# Mutating a nanobody against a bacterial DUF6922 domain-containing protein

The target is a DUF6922 domain-containing protein from bacteria.

Target sequence: MKKMNTSNQTTKLPNNLKKYFWDCDFESLNIKEYPVFIIERILNFGNLDSVRWLSFNTDETTIIRIINKSRNLTKKTKNYWETMLG

Starting nanobody (VHH), numbered sequentially along the chain: QVQLQESGGGLVQPGGSLRLSCAASGLTFSRSATGWFRQAPGKEREFVAMIRRRSGITDYADSVKGRFTISRDNGKNTVYLQMDSLKPEDTAVYYCAASSKRKLFYENPEDYDSWGQGTQVTVSS

In silico complex, binder last:
């Protein structure tokens, strides 16, 4: 997983995101160690506010690259976020 | 050559309303993310609202949510900012801005590559 290189580094995810991580130990997640997994999950299941949280806590260019190139996003997810770009 | 021109500013009493307009030449608002920023004396330029080019989904600064509405008329190539329930804290020069950049969020001035000259809004009794 690629680590973030930003000044705003958050180790824990806020509790309002817990509902998107039903299949793992939510309390052990942090955006620095598991950025791709967390980003993909939030893009697939989250909302605009949860992606805004990502943009403050990860590099936005990384989020956009995942939208464009990830094989772990649904077709609906890719289409939605591509229309949000711009 | 891209030019953005704001209009509709003025003096208004607290609780009043104004509608700002931003007309463009050299670009098409339906193909650009568009936003409004404001700058009060002695302060940095701050985000007010933006509208996305394709989805039309909007974002607002917390301080203006519920009071301000951004909209776009593609036929007139014009973006508007409807400002209701105005407060003295809303006093500022308001700037229209447009971006050709491919981003998710456009809350920073650096996200925009075209700017208008600004229009003064003064809220005073």
């Amino acid at each position: 997983m690629k680590k973030m290189n930003t000044s705003n580094q958050t180790t824990k995810l806020p509790n309002n995101l817990k509902k998107y991580f039903w299949d793992c130990d939510f309390e052990s997640l942090n955006i620095k160690e598991y950025p791709v997994f967390i980003i993909e999950r939030i893009l697939n299941f989250g909302n605009l506010d949860s992606v805004r949280w990502l943009s403050f806590n990860t590099d936005e260019t990384t989020i956009i690259r995942i939208i464009n190139k990830s094989r772990n996003l649904t077709k609906k997810t890719k289409n939605y976020w591509e229309t949000m770009l711009g | 050559q891209v030019q953005l021109q704001e209009s509709g500013g003025g003096l208004v009493q607290p609780g009043g309303s104004l509608r700002l307009s931003c007309a463009a030449s050299g670009l098409t608002f339906s193909r650009s993310a568009t936003g409004w920023f404001r700058q009060a004396p002695g302060k940095e330029r701050e985000f007010v609202a933006m509208i996305r080019r394709r989805s039309g989904i909007t974002d607002y600064a917390d301080s203006v949510k519920g009071r301000f509405t951004i909209s776009r008329d593609n036929g007139k190539n014009t973006v508007y900012l409807q400002m209701d329930s105005l407060k003295p804290e809303d006093t500022a020069v308001y700037y229209c801005a447009a971006s050709s950049k491919r981003k998710l969020f456009y809350e920073n001035p650096e996200d925009y590559d075209s700017w208008g000259q600004g229009t003064q809004v003064t809220v005073s009794s």

All structures and binding effects described here come from computation rather than measurement.

## 1. R52Y, D59N and L104Q

In the binder's CDR2, R52 rests against target M84 and G86, and D59 forms a salt bridge with the target's own R52. In CDR3, L104 packs against target I63, I64, I67 and L85, and its backbone hydrogen-bonds to E60.

Following these mutations, predicted binding to the target is sharply reduced, and the starting nanobody remains the working design. The mutant cannot be placed reliably on the target. A polar glutamine among hydrophobic helix residues is a plausible cause, but the lost charges may also matter.

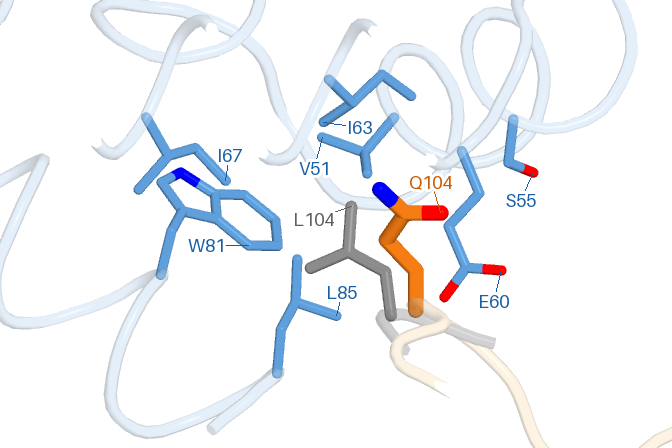
L104Q near target I63, I67 and L85, with the old side chain in gray, the new one in orange and target residues in blue. In every panel, a dashed line is a polar contact in that particular model; a bond that most other predictions lack is treated as absent in the text.

## 2. L104G

This mutant removes only the side chain of binder L104, which lies against target I63, I64, I67 and L85.

With L104G, the modelled association seems to deteriorate severely, and the mutation is dropped. No dependable binding position emerges. Glycine could still make the backbone hydrogen bond to target E60, so the likely problem is an unfilled hydrophobic patch, perhaps with a floppier loop.

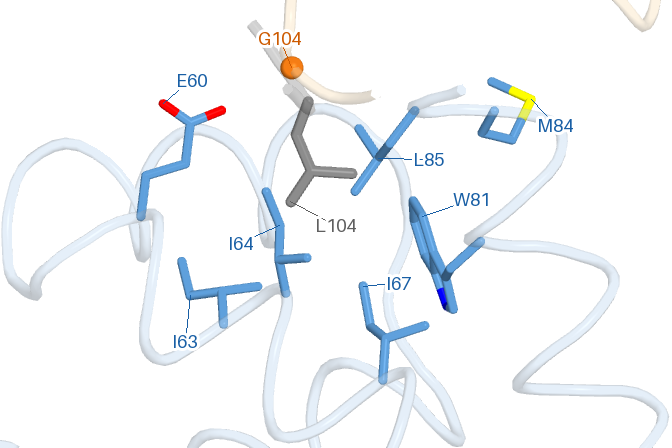
L104G with target I63, I64, I67 and L85.

## 3. F105D

Binder F105, next along CDR3, lays its ring against target L48, V51, R52 and S55, while its backbone bonds to E60.

Bearing the F105D substitution, the binder is predicted to bind far less strongly, so F105 stays. The complex is too uncertain to show new contacts. Aspartate might seem a good partner for target R52, but this site probably needs a broad nonpolar surface, and burying a charge beside leucine and valine is costly.

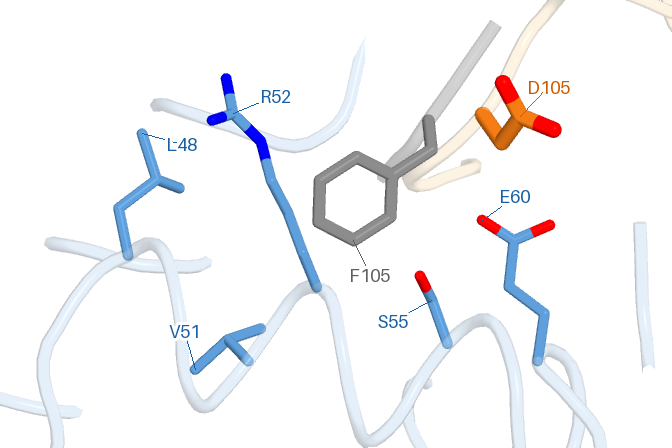
F105D with target L48, V51, R52 and S55.

## 4. R53K, F105L and Y106D

Binder R53 and Y106 both lean on G86, the target's last residue, and Y106 also hydrogen-bonds to its backbone. F105 covers the patch around target L48 and V51.

Following the three mutations, computed binding falls steeply, and none is kept. The mutant has no trustworthy placement. Leucine preserves the hydrophobic character of position 105 and may simply be too small, but its effect cannot be separated from the other changes.

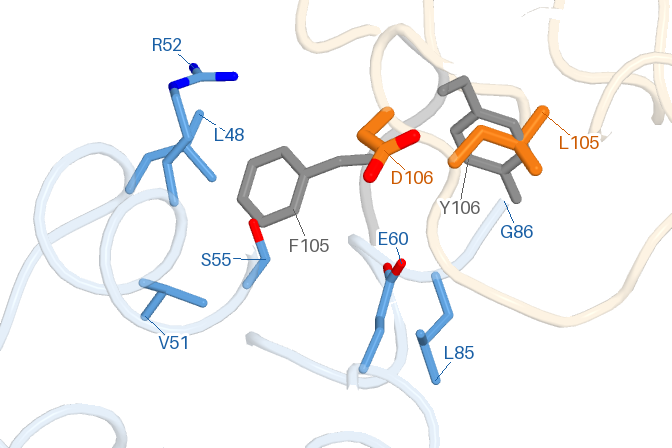
F105L and Y106D laid onto the earlier design's pose, with target L48, V51, R52, L85 and G86.

## 5. I57Y and K103N

Binder I57, in CDR2, contacts target M84. K103, in CDR3, packs against target E60, forms a salt bridge with it, and shares a backbone hydrogen bond with G86.

With I57Y and K103N, the predicted association seems to weaken greatly, and the working design is unchanged. How the mutant would sit is unclear. Tyrosine may crowd target M84, or the short asparagine may engage E60 poorly.

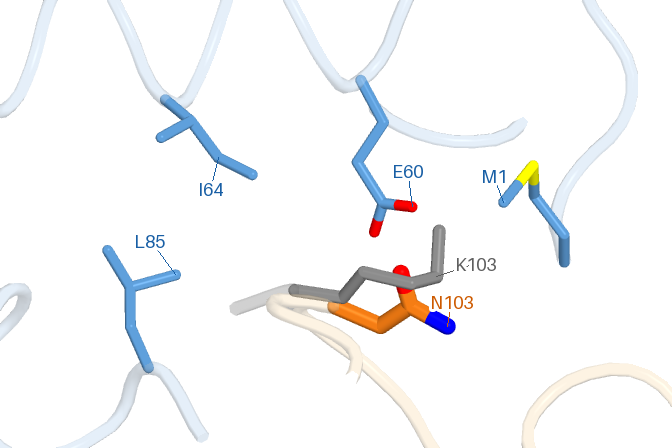
K103N with target E60, I64 and L85.

## 6. A33G and Y106N

Binder A33, in CDR1, only grazes target G86, whereas Y106 both packs against that residue and hydrogen-bonds to it.

Bearing these substitutions, the binder is expected to bind much less strongly, and both are discarded. The model finds no convincing complex. As in mutant 4, a small polar residue replaces Y106, so the ring may support the interface or the shape of CDR3. Neither mutant tests it alone.

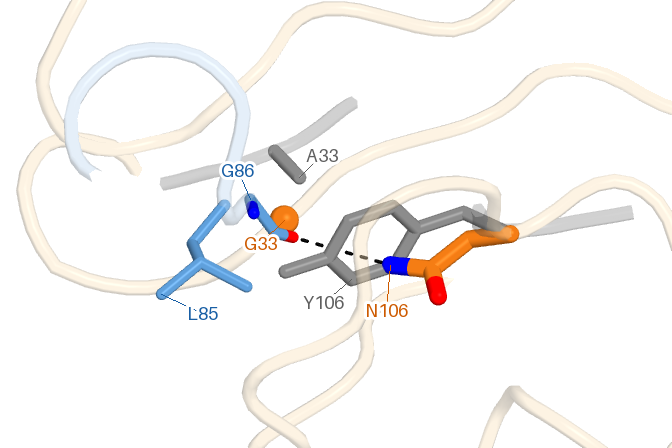
Y106N and A33G with target L85 and G86.

## 7. L104P

Binder L104 uses its side chain to reach target I63, I64, I67 and L85, and its backbone to bond to E60.

Following L104P, modelled binding is greatly reduced, and leucine is retained. The binder's position again cannot be resolved. Proline is nonpolar, but it is short, constrains the loop and has no backbone NH to donate, so it probably compromises both roles.

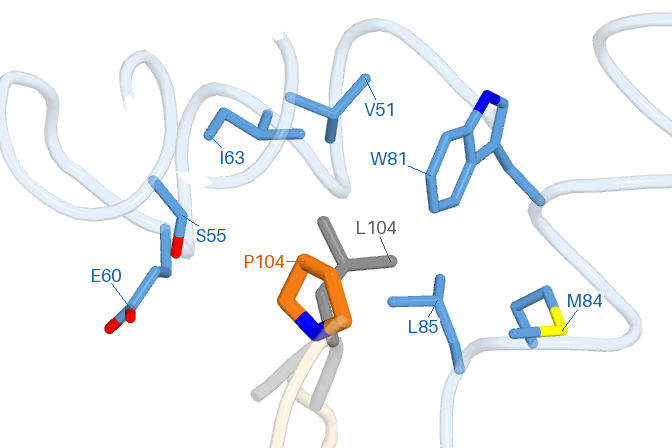
L104P with target E60, I63, W81 and L85.

## 8. S55M and E107W

Binder S55, in CDR2, just brushes target T83 and M84. E107, in CDR3, forms a salt bridge with target R52.

With S55M and E107W, the computed association seems to deteriorate, and the pair is set aside. M55 now packs against target T83, and W107 against target R52 and F56. The added packing may not repay the lost salt bridge, although the methionine could also contribute to the decline.

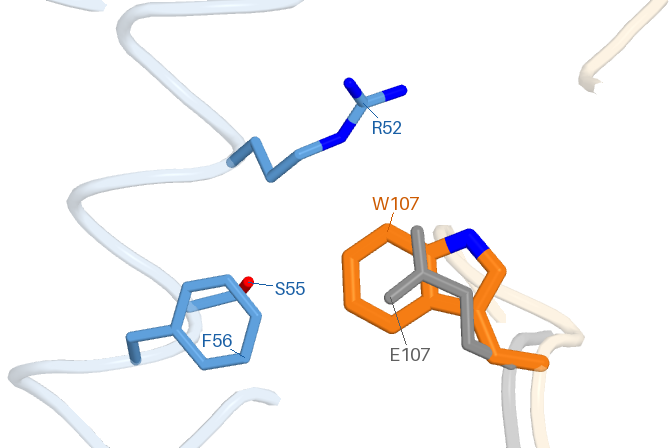
E107W with target R52, S55 and F56.

## 9. S55R and E107D

The same binder positions change here: S55, at the fringe of target T83 and M84, and E107, the partner of target R52.

Bearing S55R and E107D, the binder is predicted to bind more strongly, and this mutant becomes the working design. D107 keeps the salt bridge, while R55 only skims target T83. Binder L104 and F105 both gain contact with target W81, as binder R52 and R53 lose their packing on G86, and R102 its packing on L85. The shorter acid may let CDR3 settle closer to W81, but neither mutation can be credited alone.

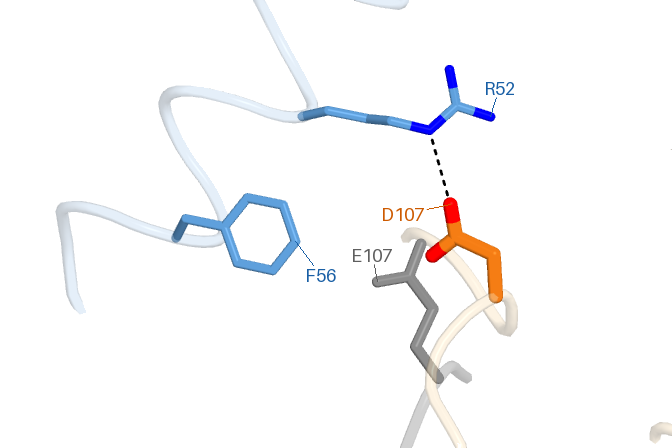
E107D with target R52 and F56.

## 10. N108M

Binder N108, in CDR3, makes only glancing contact with target F56.

Following N108M, predicted binding is enhanced, and the mutation joins the working design. M108 does little more than brush target K2, so the contacts do not explain the gain.

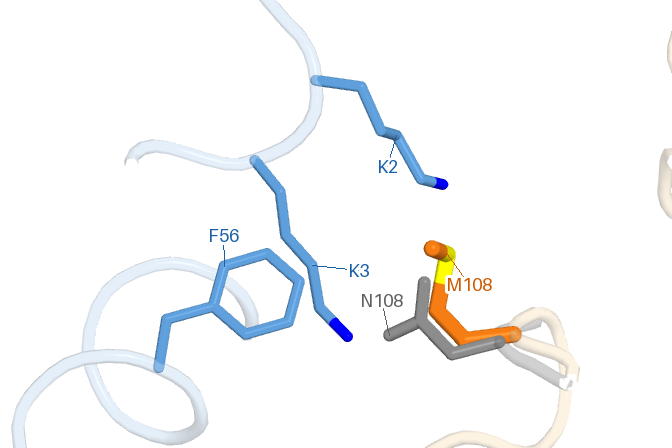
N108M with target K2, K3 and F56.

## 11. R54L

In the working design, binder R54 of CDR2 sits at the edge of the interface, scarcely reaching target G86.

With R54L, the modelled association seems to hold, and the working design keeps its arginine. L54 is just as marginal a contact, which suggests that little depends on the charge at this position.

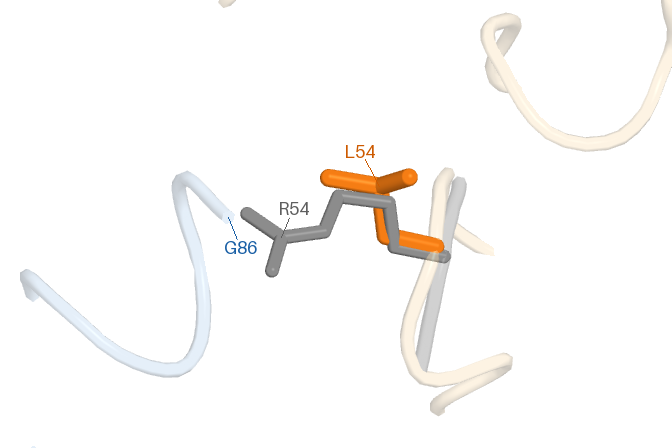
R54L with target G86.

## 12. R102M and M108E

Binder R102, in CDR3, now hydrogen-bonds to the backbone of target L85, and M108 lightly touches target K2.

Bearing these substitutions, the binder is computed to bind less strongly, so neither is carried forward. M102 packs against L85 without the hydrogen bond, and E108 finds no lasting partner. Binder R53 and Y106 regain contact with target G86, while F105 loses W81. That shift, the missing hydrogen bond or the added negative charge could each account for the decline.

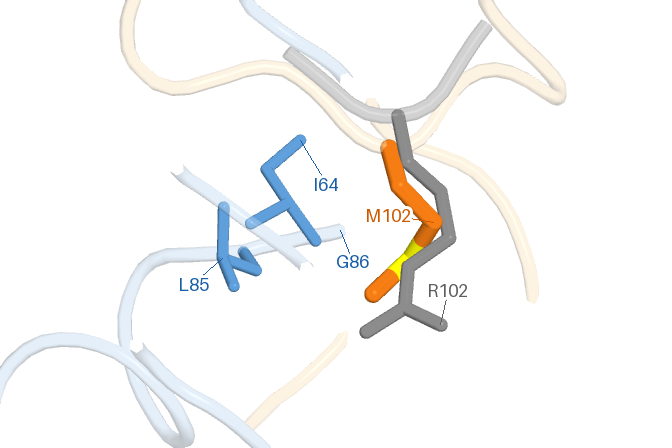
R102M with target I64, L85 and G86.

## 13. R55T, I57N and F105Q

In the working design, binder R55 rests on target T83, I57 on T83 and M84, and F105 on V51, R52 and W81.

Following these mutations, predicted binding drops heavily, and all three are rejected. No reliable arrangement of the complex appears. Two hydrophobic contact residues turn polar at once. Mutant 3 makes the loss of F105 a likely cause, though the CDR2 changes may add to it.

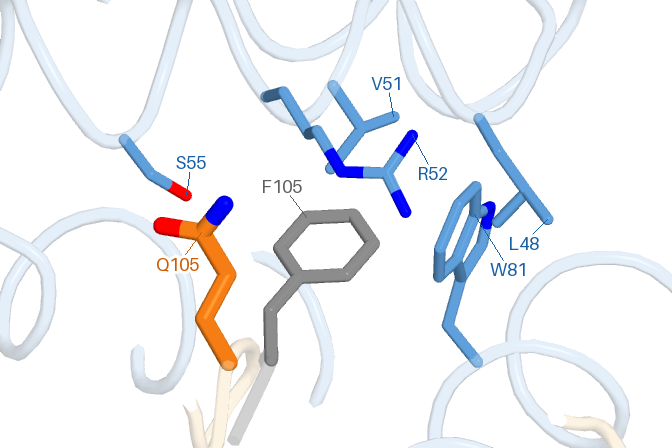
F105Q with target L48, V51, R52 and W81.

## 14. R55K, I57F and D107L

Binder R55 and I57 lie along the target's T83–M84 stretch, and D107 pairs with target R52.

With these three mutations, the computed association seems to deteriorate severely, and the working design stands. K55 and F57 keep their predecessors' contacts, but L107 merely packs against target R52, which now forms a salt bridge with binder D59. Binder R53 gains target G86 and L104 gains L85, while F105 loses W81. As in mutant 8, losing the acid at 107 is a plausible cause, though not an isolated one.

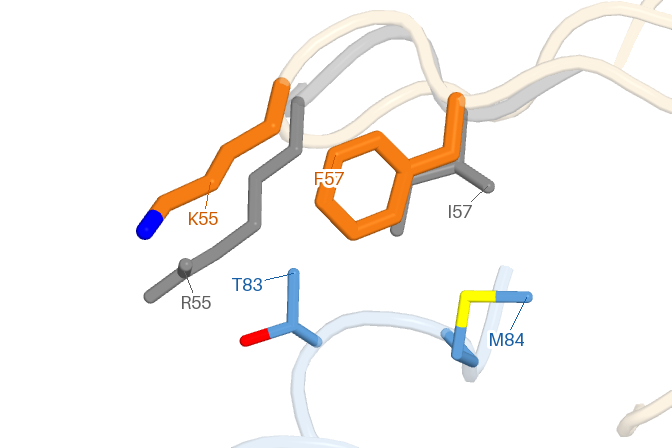
I57F and R55K with target T83 and M84, the old binder laid onto the new pose.

## 15. K103H, M108A and D111R

All three positions are in the binder's CDR3. K103 forms a salt bridge with target E60, M108 grazes target K2, and D111 has no stable target contact.

Bearing these substitutions, the binder is predicted to bind more strongly, and the mutant becomes the working design. H103 packs against E60 and hydrogen-bonds to it, and A108 rests on target F56. R111 forms a salt bridge with E60, packs against F56, and hydrogen-bonds to both the side chain and backbone of target S55. Binder R102 and L104 also pick up target I64. Placing a long positive residue near E60 is an attractive explanation, but the three mutations share the result.

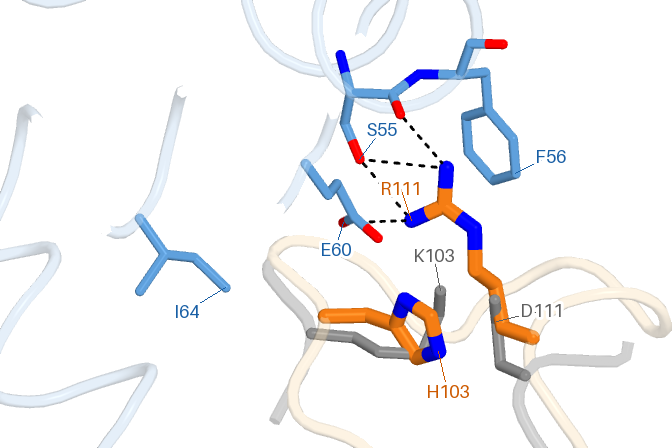
K103H and D111R with target S55, F56, E60 and I64.

## 16. R53K

Binder R53 now hydrogen-bonds to the backbone of target G86.

Following R53K, modelled binding is reduced, and arginine stays. K53 only skirts target L85 and G86, and binder I57 loses contact with T83. Since the charge is unchanged, arginine's longer reach and broader hydrogen-bonding group are probably what matter.

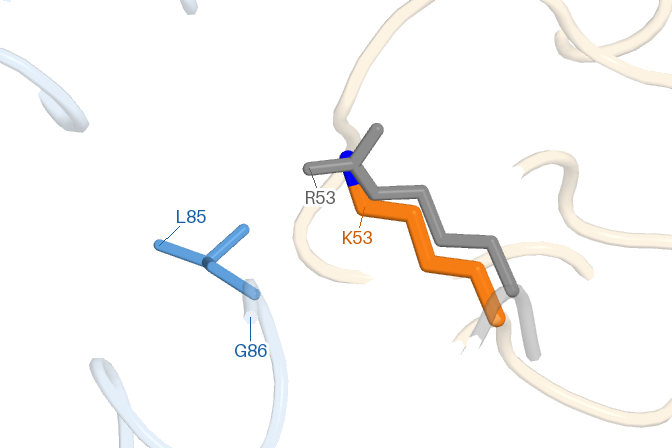
R53K with target L85 and G86.

## 17. L104W and R111F

Binder L104 nestles among target E60, I63, I64 and W81, with its backbone bonded to E60. R111 engages target S55, F56 and E60.

With L104W and R111F, the predicted association seems to worsen drastically, and neither is adopted. The mutant cannot be positioned with any certainty. Tryptophan may be too bulky for the leucine's site, and phenylalanine cannot supply arginine's salt bridge or side-chain hydrogen bonds.

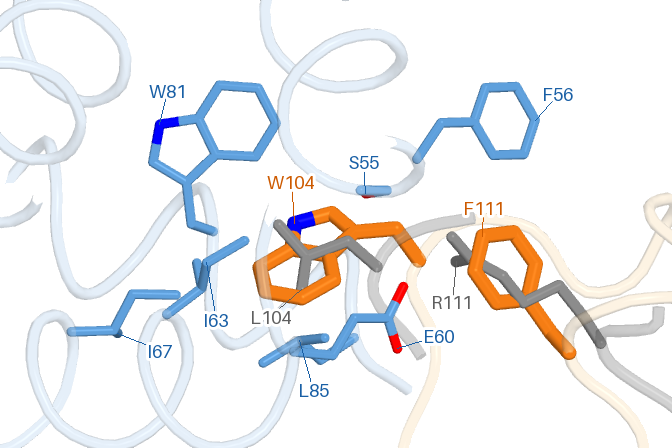
L104W and R111F with target S55, F56, E60, I63 and W81.

## 18. L104H and R111Y

This mutant also replaces binder L104, which lies against target I63, I64 and W81, and R111, which links target S55, F56 and E60.

Bearing these substitutions, the binder is expected to bind far less strongly, and the working design is kept. Its placement is again unresolved. Histidine brings a polar ring into a hydrophobic site, and tyrosine can hydrogen-bond but offers E60 no charge. Either change could be responsible.

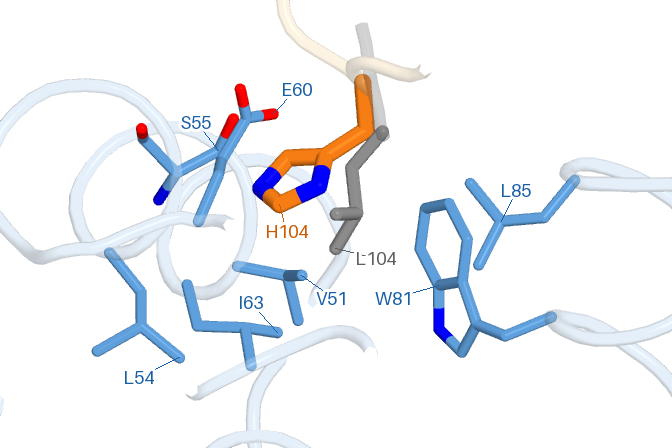
L104H laid onto the earlier design's pose, with target E60, I63, W81 and L85.

## The best design and what the target favors

Mutant 15 is the best design overall. It carries S55R, K103H, E107D, N108A and D111R, has a confidently modelled interface, and is predicted to bind far more strongly than the starting nanobody.

Final sequence: QVQLQESGGGLVQPGGSLRLSCAASGLTFSRSATGWFRQAPGKEREFVAMIRRRRGITDYADSVKGRFTISRDNGKNTVYLQMDSLKPEDTAVYYCAASSKRHLFYDAPERYDSWGQGTQVTVSS

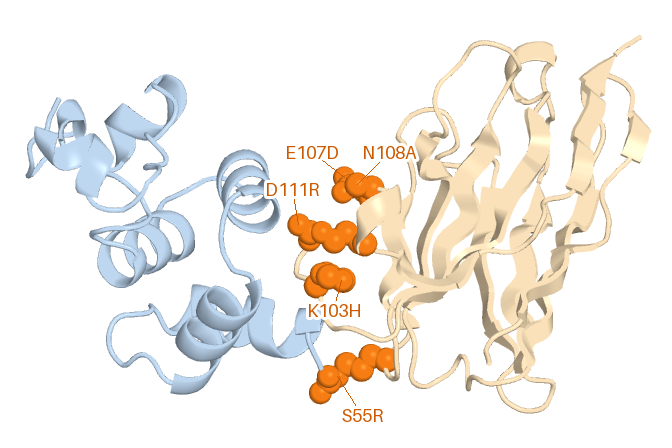
The whole final complex, with the target in pale blue, the binder in pale orange and the side chains that differ from the start as orange spheres.

The predictions favor a hydrophobic core in CDR3: leucine at 104 against target I63, I64 and W81, and phenylalanine at 105 against target L48, V51, R52, S55 and W81. Every mutant that alters either fares far worse, and single mutations show that each position matters in its own right.

Around this core, the predictions favor complementary polar groups. An acid at 107 meets target R52, while histidine at 103 and arginine at 111 meet target E60, though these preferences come from combined mutations. At the target's C-terminal end, arginine at 53 outperforms lysine beside G86, binder R52 and I57 cover M84, and R102 rests on I64 and L85. Position 54 tolerates leucine, and the favored designs have methionine or alanine at 108.

The changes to avoid, on these predictions, are shrinking L104 or F105, making either polar, and placing proline at 104. Bulky rings at 104, removal of the charges at 107 or 111, and replacement of I57 or Y106 also look risky, although each is seen only alongside other mutations.